# Side-chain chemistry at the interface between a minibinder and an MmcQ/YjbR protein

A surface that mixes aromatic rings with charged groups poses a chemical problem: a binder must cover the nonpolar patches without stripping water from polar groups that it cannot pair. The site examined here, on a putative DNA-binding protein of the MmcQ/YjbR family from Pseudomonadota, presented such a mixture across its strands and loops.

Target sequence: MDLQQTQRFCAGLPGATVTEWGEPANLLAYFVGGKRFAHFKTSAPERWRFSFKVAPERFLELTDQPGIKPARWLGRYRWITVVDVCAMPDEELQSLIRWSYRAALATLSRARQREIAGTTTTPANQPARVKKRQVSPR

Starting 64-residue helical minibinder: QQAEGEEEESESSKDLYIAVFTLLTDGDYDEAKEVIDEAIANGVPISKKTLDAYYKFVAKRLSQ

A model of the two together, with the target as the first chain:
Amino acid sequence: MDLQQTQRFCAGLPGATVTEWGEPANLLAYFVGGKRFAHFKTSAPERWRFSFKVAPERFLELTDQPGIKPARWLGRYRWITVVDVCAMPDEELQSLIRWSYRAALATLSRARQREIAGTTTTPANQPARVKKRQVSPR
Amino acid sequence: QQAEGEEEESESSKDLYIAVFTLLTDGDYDEAKEVIDEAIANGVPISKKTLDAYYKFVAKRLSQ
């Protein structure tokens, strides 16, 4: 996936919201229920490096791959950084992002998890306002 | 007399800020403190921006 495809994939997960911070953080971050599951760095160097959490048992094998490294200071929490999302096979990247999303979702109450899981099957009652429309890339 | 900007310390300082800020904005205040403590234990300098962000978020949590 290119940058925009990855952004749309993250924003399209059930209940996903996006928040952006300028300096000094310079992050474009994706949350579910107030828990972060991925973010991009929006400034140089390594602009658009992409970070998210992985399963503990996969951390070492993933960070052994070219272009994948422990997220700076966050490796002890099993965050990895993909330096260039275009270099990773689409299905692998999507699978890894879904795992991070589910890990974030699992920190929420079961009621919240059920509510969020239902958002992709919620009929167009419209009043739902669909979650959060802040996925606009500007 | 600030400390720098473009050198390797500046990049290391920015990465620490990003990590601490990430944990704070996720509500992971104990983890943010663990990262700060790890930096101290390893002799890594901690910028004023990083400490200010930490205490600002801790103060905000306590006022809620």

All structures were modeled, and every effect on binding is a computed estimate that no experiment has checked. Each variant carried one binder mutation and was made from, and compared with, the best design so far.

## 1. p.Ala19Asn

Binder Ala19, in helix 1, rested against target Trp73 and Leu74. Its replacement with asparagine was predicted to be strongly deleterious. No reliable bound arrangement emerged, so the cause was uncertain, but a larger, polar amide may have fitted poorly against these nonpolar side chains.

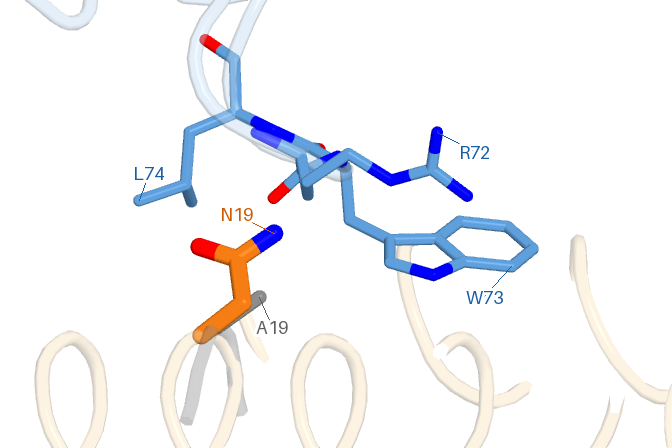
The p.Ala19Asn variant is overlaid on the earlier pose, with the old side chain in gray, the new one in orange and target Arg72, Trp73 and Leu74 in blue. These views use one predicted model apiece and draw its polar contacts as dashes; the text follows the consensus of the predictions, so the two can differ.

## 2. p.Thr22Gln

Glutamine replaced Thr22, a helix 1 residue touching target Arg36, His39 and Leu74. The variant ranked far lower. Gln22 still touched Arg36 and hydrogen-bonded to His39 but lost Leu74, while binder Ser12 gained a backbone hydrogen bond to target Trp73. The new bonds may not have repaid the cost of burying a long polar group.

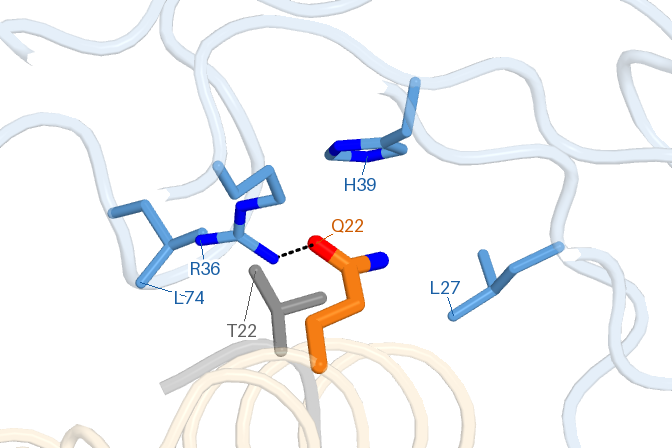
The p.Thr22Gln mutation is shown with target Leu27, Arg36, His39 and Leu74.

## 3. p.Leu16Ser

Leu16, which lay against target Trp73 from helix 1, became serine. This variant was predicted to bind worse. Serine still reached the ring but probably covered it less effectively, and binder Val35 lost contact with target Tyr77.

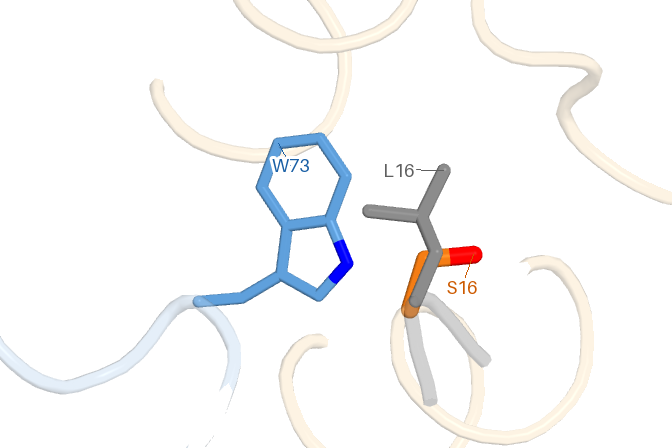
The p.Leu16Ser mutation is shown beside target Trp73.

## 4. p.Asp26Ile

Isoleucine replaced Asp26 of helix 1, which hydrogen-bonded to the backbone of target Arg36. The mutation was predicted to be highly damaging. The binder could not be placed with confidence, perhaps because a hydrocarbon side chain cannot supply that polar anchor.

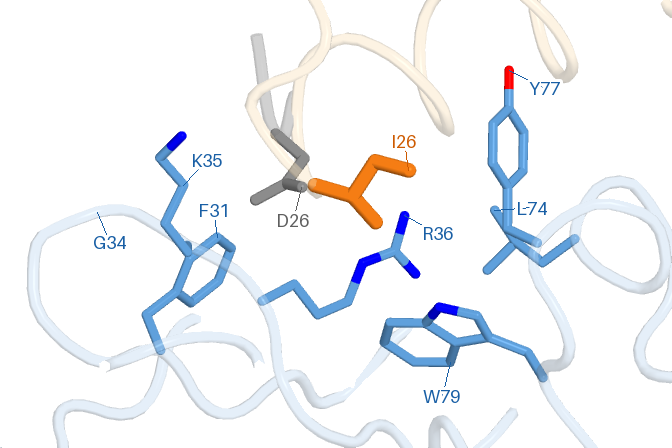
The p.Asp26Ile site is shown with target residues including Phe31, Lys35 and Arg36.

## 5. p.Asn42Arg

Asn42, in helix 2, had no persistent contact with the target and was changed to arginine. The variant ranked higher and became the best design so far. Arg42 reached target Trp73, plausibly because its long side chain and flat, cationic tip suit the face of an indole ring.

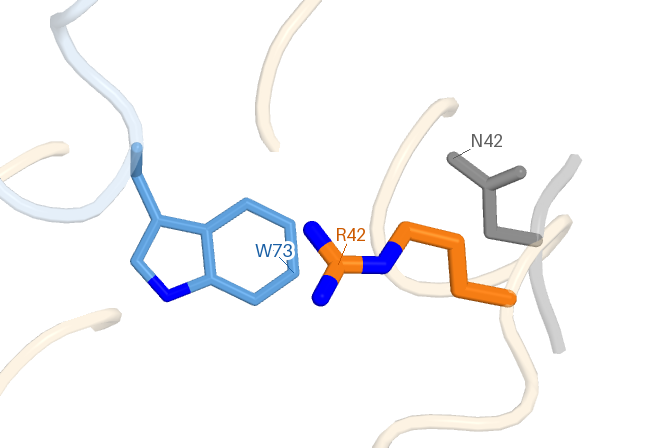
Target Trp73 is drawn next to p.Asn42Arg.

## 6. p.Arg42Ile

The newly introduced Arg42, lying against target Trp73, was exchanged for isoleucine. By the model, this variant was less likely to bind, and arginine was kept. Ile42 only grazed the ring, suggesting that reach mattered more here than hydrophobicity.

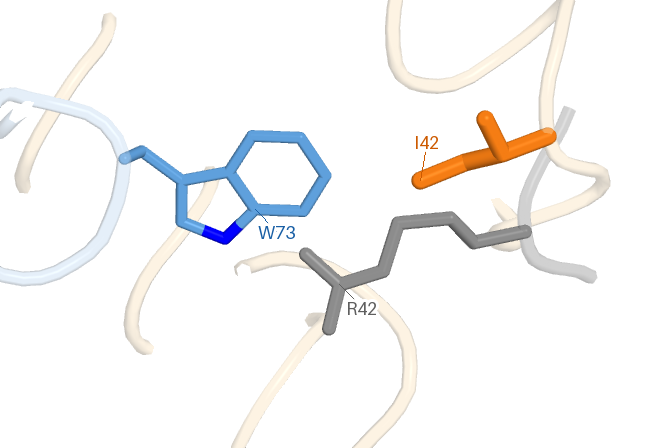
Target Trp73 is drawn with p.Arg42Ile.

## 7. p.Tyr17Trp

Tryptophan replaced Tyr17, which covered target loop residues Pro24 and Ala25 from helix 1. The variant was predicted to bind much worse. Trp17 retained only the Pro24 contact, so the larger ring system may have matched the contour of this loop poorly.

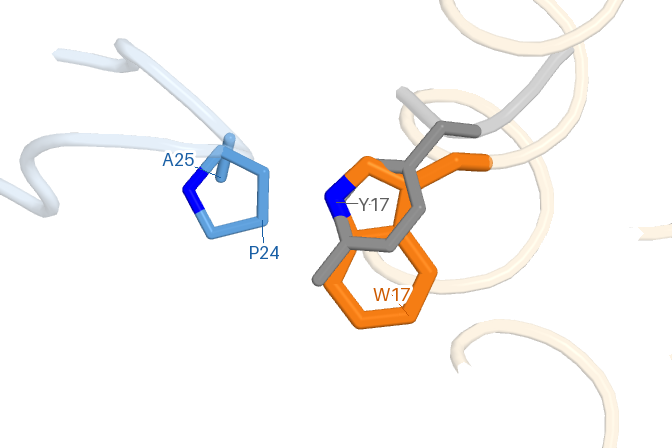
The p.Tyr17Trp mutation appears with target Pro24 and Ala25.

## 8. p.Glu11Trp

Glu11 of helix 1, in contact with target Pro45, was changed to tryptophan. The mutation was predicted to be deleterious. Trp11 met target Trp73 instead, and this aromatic contact apparently did not compensate for removing the glutamate beside Pro45.

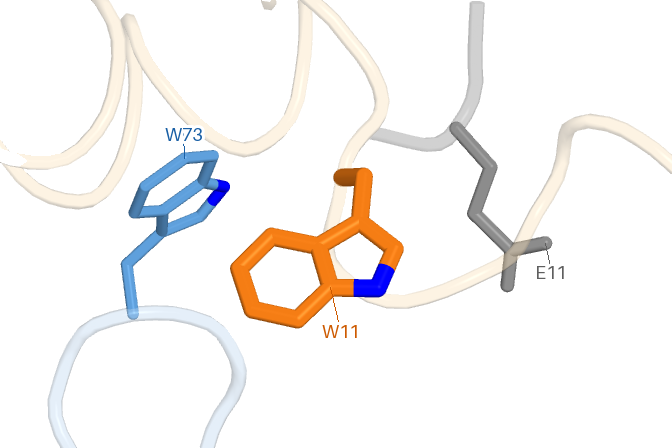
The earlier binder is overlaid on the p.Glu11Trp pose, with target Trp73 drawn.

## 9. p.Ile18Tyr

Ile18, in helix 1, sat against Leu27 on a target strand. With tyrosine in its place, the design ranked far lower. Tyr18 touched target Ala25 instead, while binder Glu11 and Thr22 lost target Pro45 and His39, respectively. The bulky ring probably disturbed the seating of the helix.

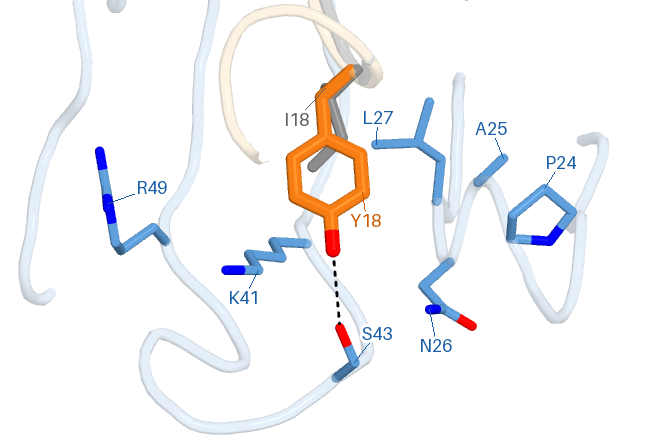
The p.Ile18Tyr site appears with target residues including Ala25, Leu27 and Lys41.

## 10. p.Glu31Ile

Isoleucine replaced Glu31 of helix 2, which leaned on target Tyr77 and made a backbone hydrogen bond to it. The predicted effect was strongly deleterious. Ile31 still touched Tyr77, but the hydrogen bond disappeared, as did the contact between binder Leu23 and that ring. A branched side chain may have altered the local geometry.

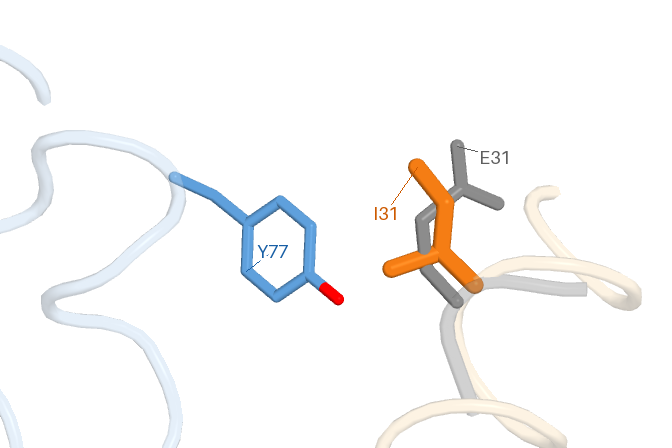
The p.Glu31Ile mutation is shown beside target Tyr77.

## 11. p.Ala19Gly

Glycine removed the methyl group that binder Ala19 presented to target Trp73 and Leu74. The mutation was predicted to be neutral, and alanine stayed. Gly19 made only faint contact with either residue, suggesting that smallness mattered more than the methyl contacts.

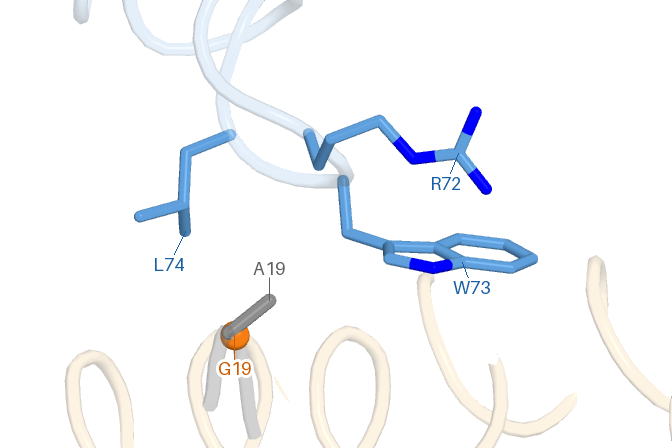
The p.Ala19Gly site is shown with target Arg72, Trp73 and Leu74.

## 12. p.Phe21Ala

Phe21, which met target Trp21 and Ala25 from helix 1, was shortened to alanine. By the model, the variant was far less likely to bind. Binder Ala21 held no steady contact, and the pose shifted: binder Tyr17, Thr22 and Thr25 lost their packing against target Pro24, His39 and Trp21, respectively. New contacts from binder Glu7, Glu8 and Ser12 apparently could not replace a ring that had helped position the helix.

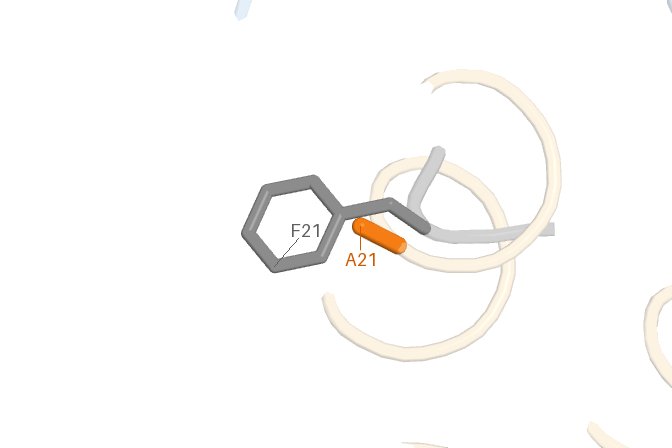
The earlier binder is overlaid on the p.Phe21Ala pose, with no target residue near enough to draw.

## 13. p.Glu31Phe

Binder Glu31, with its contact and backbone hydrogen bond to target Tyr77, was changed to phenylalanine. The variant ranked far lower. Phe31 kept the contact but lacked the hydrogen bond, although binder Asp26 gained a salt bridge to target Lys35. Both nonpolar replacements lost the same bond, suggesting that glutamate supported the geometry it required.

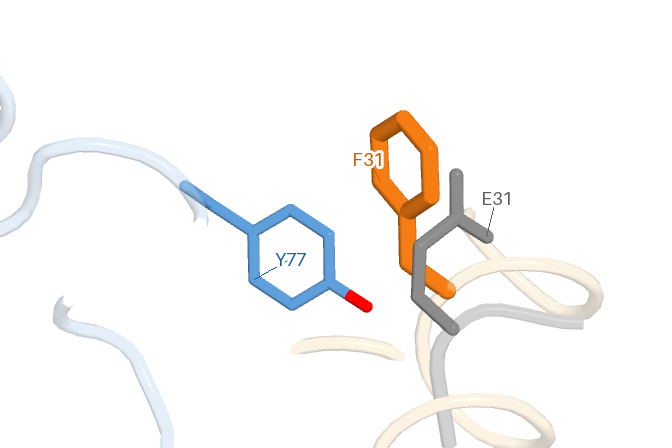
Target Tyr77 is drawn beside p.Glu31Phe.

## 14. p.Thr22Leu

Leucine replaced binder Thr22, which touched target Arg36, His39 and Leu74. The mutation was predicted to be beneficial and was carried forward with Arg42. Leu22 kept Arg36 and His39 and exchanged Leu74 for target Leu27, probably filling the space over the strands better with its nonpolar side chain.

Elsewhere, binder Lys14 gained a hydrogen bond to target Ser43, and binder Asp15 formed a salt bridge with target Lys41 while approaching the like-charged target Glu46. Binder Thr25 lost its hydrogen bond to target Arg36.

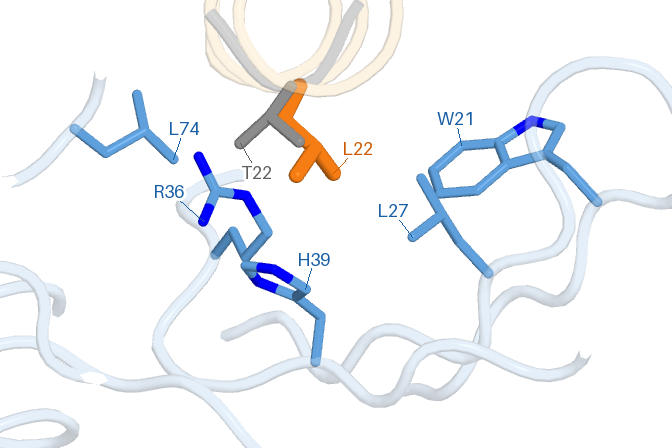
The p.Thr22Leu mutation appears with target Trp21, Leu27, Arg36, His39 and Leu74.

## 15. p.Thr25Ile

Thr25 of helix 1, resting on target Trp21, became isoleucine. The change was predicted to be tolerated, with no clear gain, and was not kept. Ile25 added a contact with target Phe31, possibly offset by loss of the hydrogen bond between binder Lys14 and target Ser43.

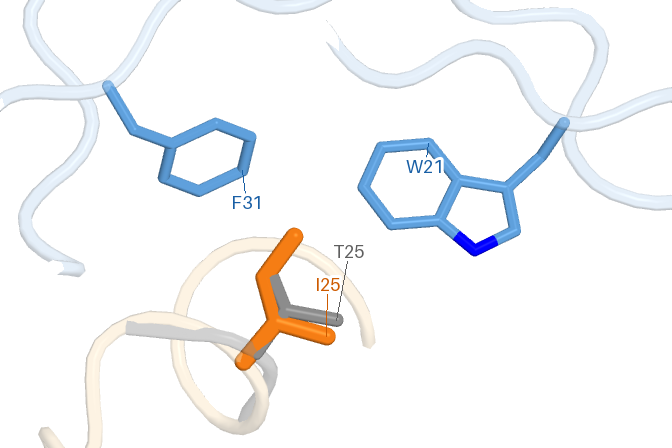
Target Trp21 and Phe31 are drawn with p.Thr25Ile.

## 16. p.Glu34Ala

Alanine replaced Glu34, a helix 2 residue hydrogen-bonded to target Tyr77. The predicted effect was neutral, and glutamate remained. Ala34 merely brushed target Arg76 and Tyr77, and binder Val35 lost its Tyr77 contact. The hydrogen bond may have contributed little, as is common when water can substitute.

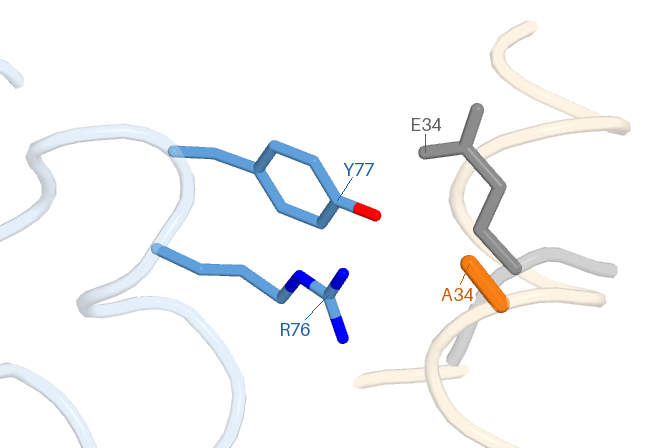
The p.Glu34Ala site appears with target Arg76 and Tyr77.

## 17. p.Leu22Glu

Binder Leu22, seated against target Leu27, Arg36 and His39, was changed to glutamate. The variant was predicted to bind far worse. The model gave no dependable complex, but the result was consistent with a penalty for burying a long polar side chain here, even near an arginine.

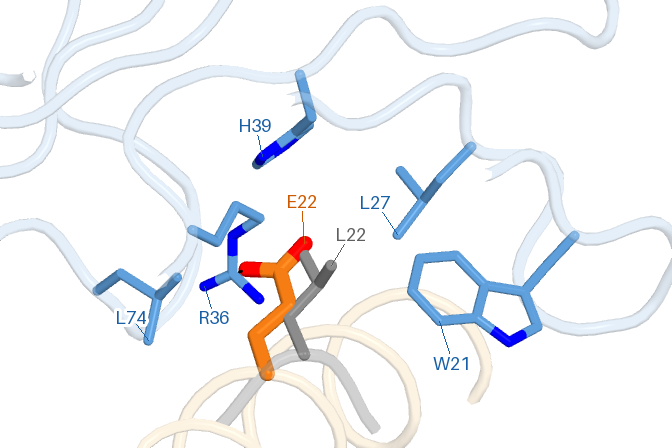
The p.Leu22Glu site is shown with target Trp21, Leu27, Arg36, His39 and Leu74.

## 18. p.Ala53Met

Methionine replaced Ala53 in helix 3, which made no lasting contact with the target. The mutation was predicted to be advantageous and joined Leu22 and Arg42 in the best design so far. Met53 also lacked a steady target partner, so the contacts did not explain the gain; an effect on the binder's own fold was one possibility.

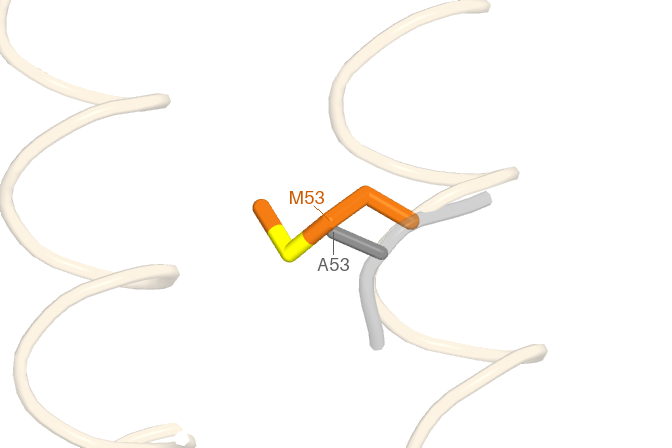
The p.Ala53Met site is shown, with no target residue within drawing distance.

## 19. p.Ala19Val

Binder Ala19, against target Trp73 and Leu74, was enlarged to valine. The variant ranked far lower. Val19 kept both contacts, but binder Tyr17 lost target Ala25, and binder Leu23 and Val35 lost target Tyr77. Together with the asparagine and glycine results, this suggested that added bulk wedged the surfaces apart.

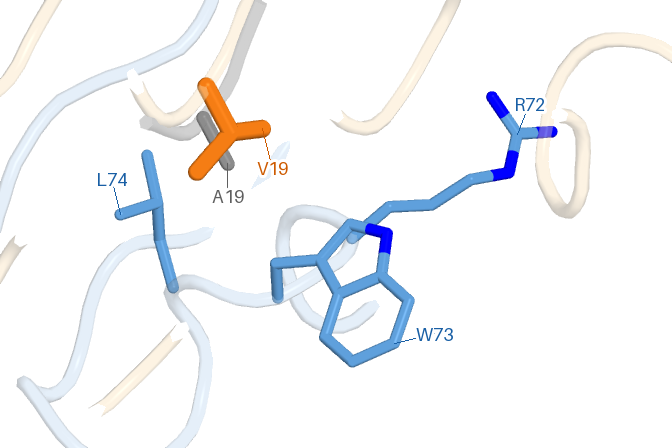
The p.Ala19Val mutation appears with target Arg72, Trp73 and Leu74.

## The final design and the target's preferences

The best design overall carried p.Thr22Leu + p.Asn42Arg + p.Ala53Met. It ranked far higher than the starting design, and its interface was predicted with confidence.

Final sequence: QQAEGEEEESESSKDLYIAVFLLLTDGDYDEAKEVIDEAIARGVPISKKTLDMYYKFVAKRLSQ

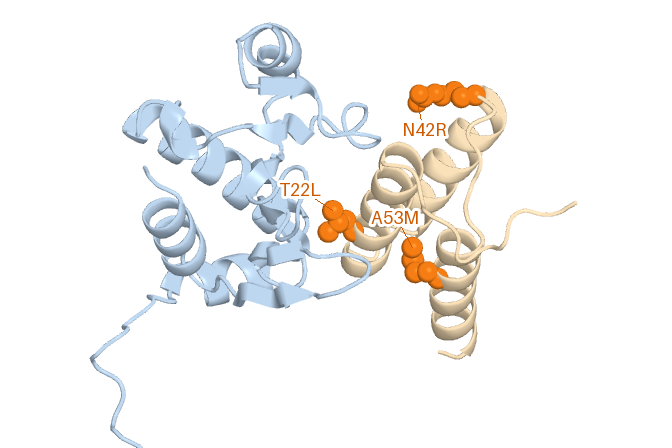
The whole final complex is shown with the target in pale blue, the binder in pale orange and the side chains of p.Thr22Leu + p.Asn42Arg + p.Ala53Met as orange spheres.

The predictions favored a closely fitted, largely nonpolar face on binder helix 1. Tyr17 covered target Pro24 and Ala25, Ile18 met target Leu27, Phe21 spanned target Trp21, Ala25 and Leu27, and Leu22 lay over the strands. Target Trp73 was best served by leucine at binder position 16, alanine or glycine at 19, and a long arginine at 42.

Among the binder's polar residues, the predictions favored keeping Asp26 beside target Arg36, Glu31 beside target Tyr77 and, less strongly, Glu11 beside target Pro45. Binder positions 25 and 34 each tolerated the one replacement tried, and methionine was preferred at 53 without a steady target contact. By the model, the binder changes to avoid were added bulk at 11, 17, 18 or 19, shorter side chains at 16, 21 or 42, long polar groups at 22, and nonpolar replacements at 26 or 31.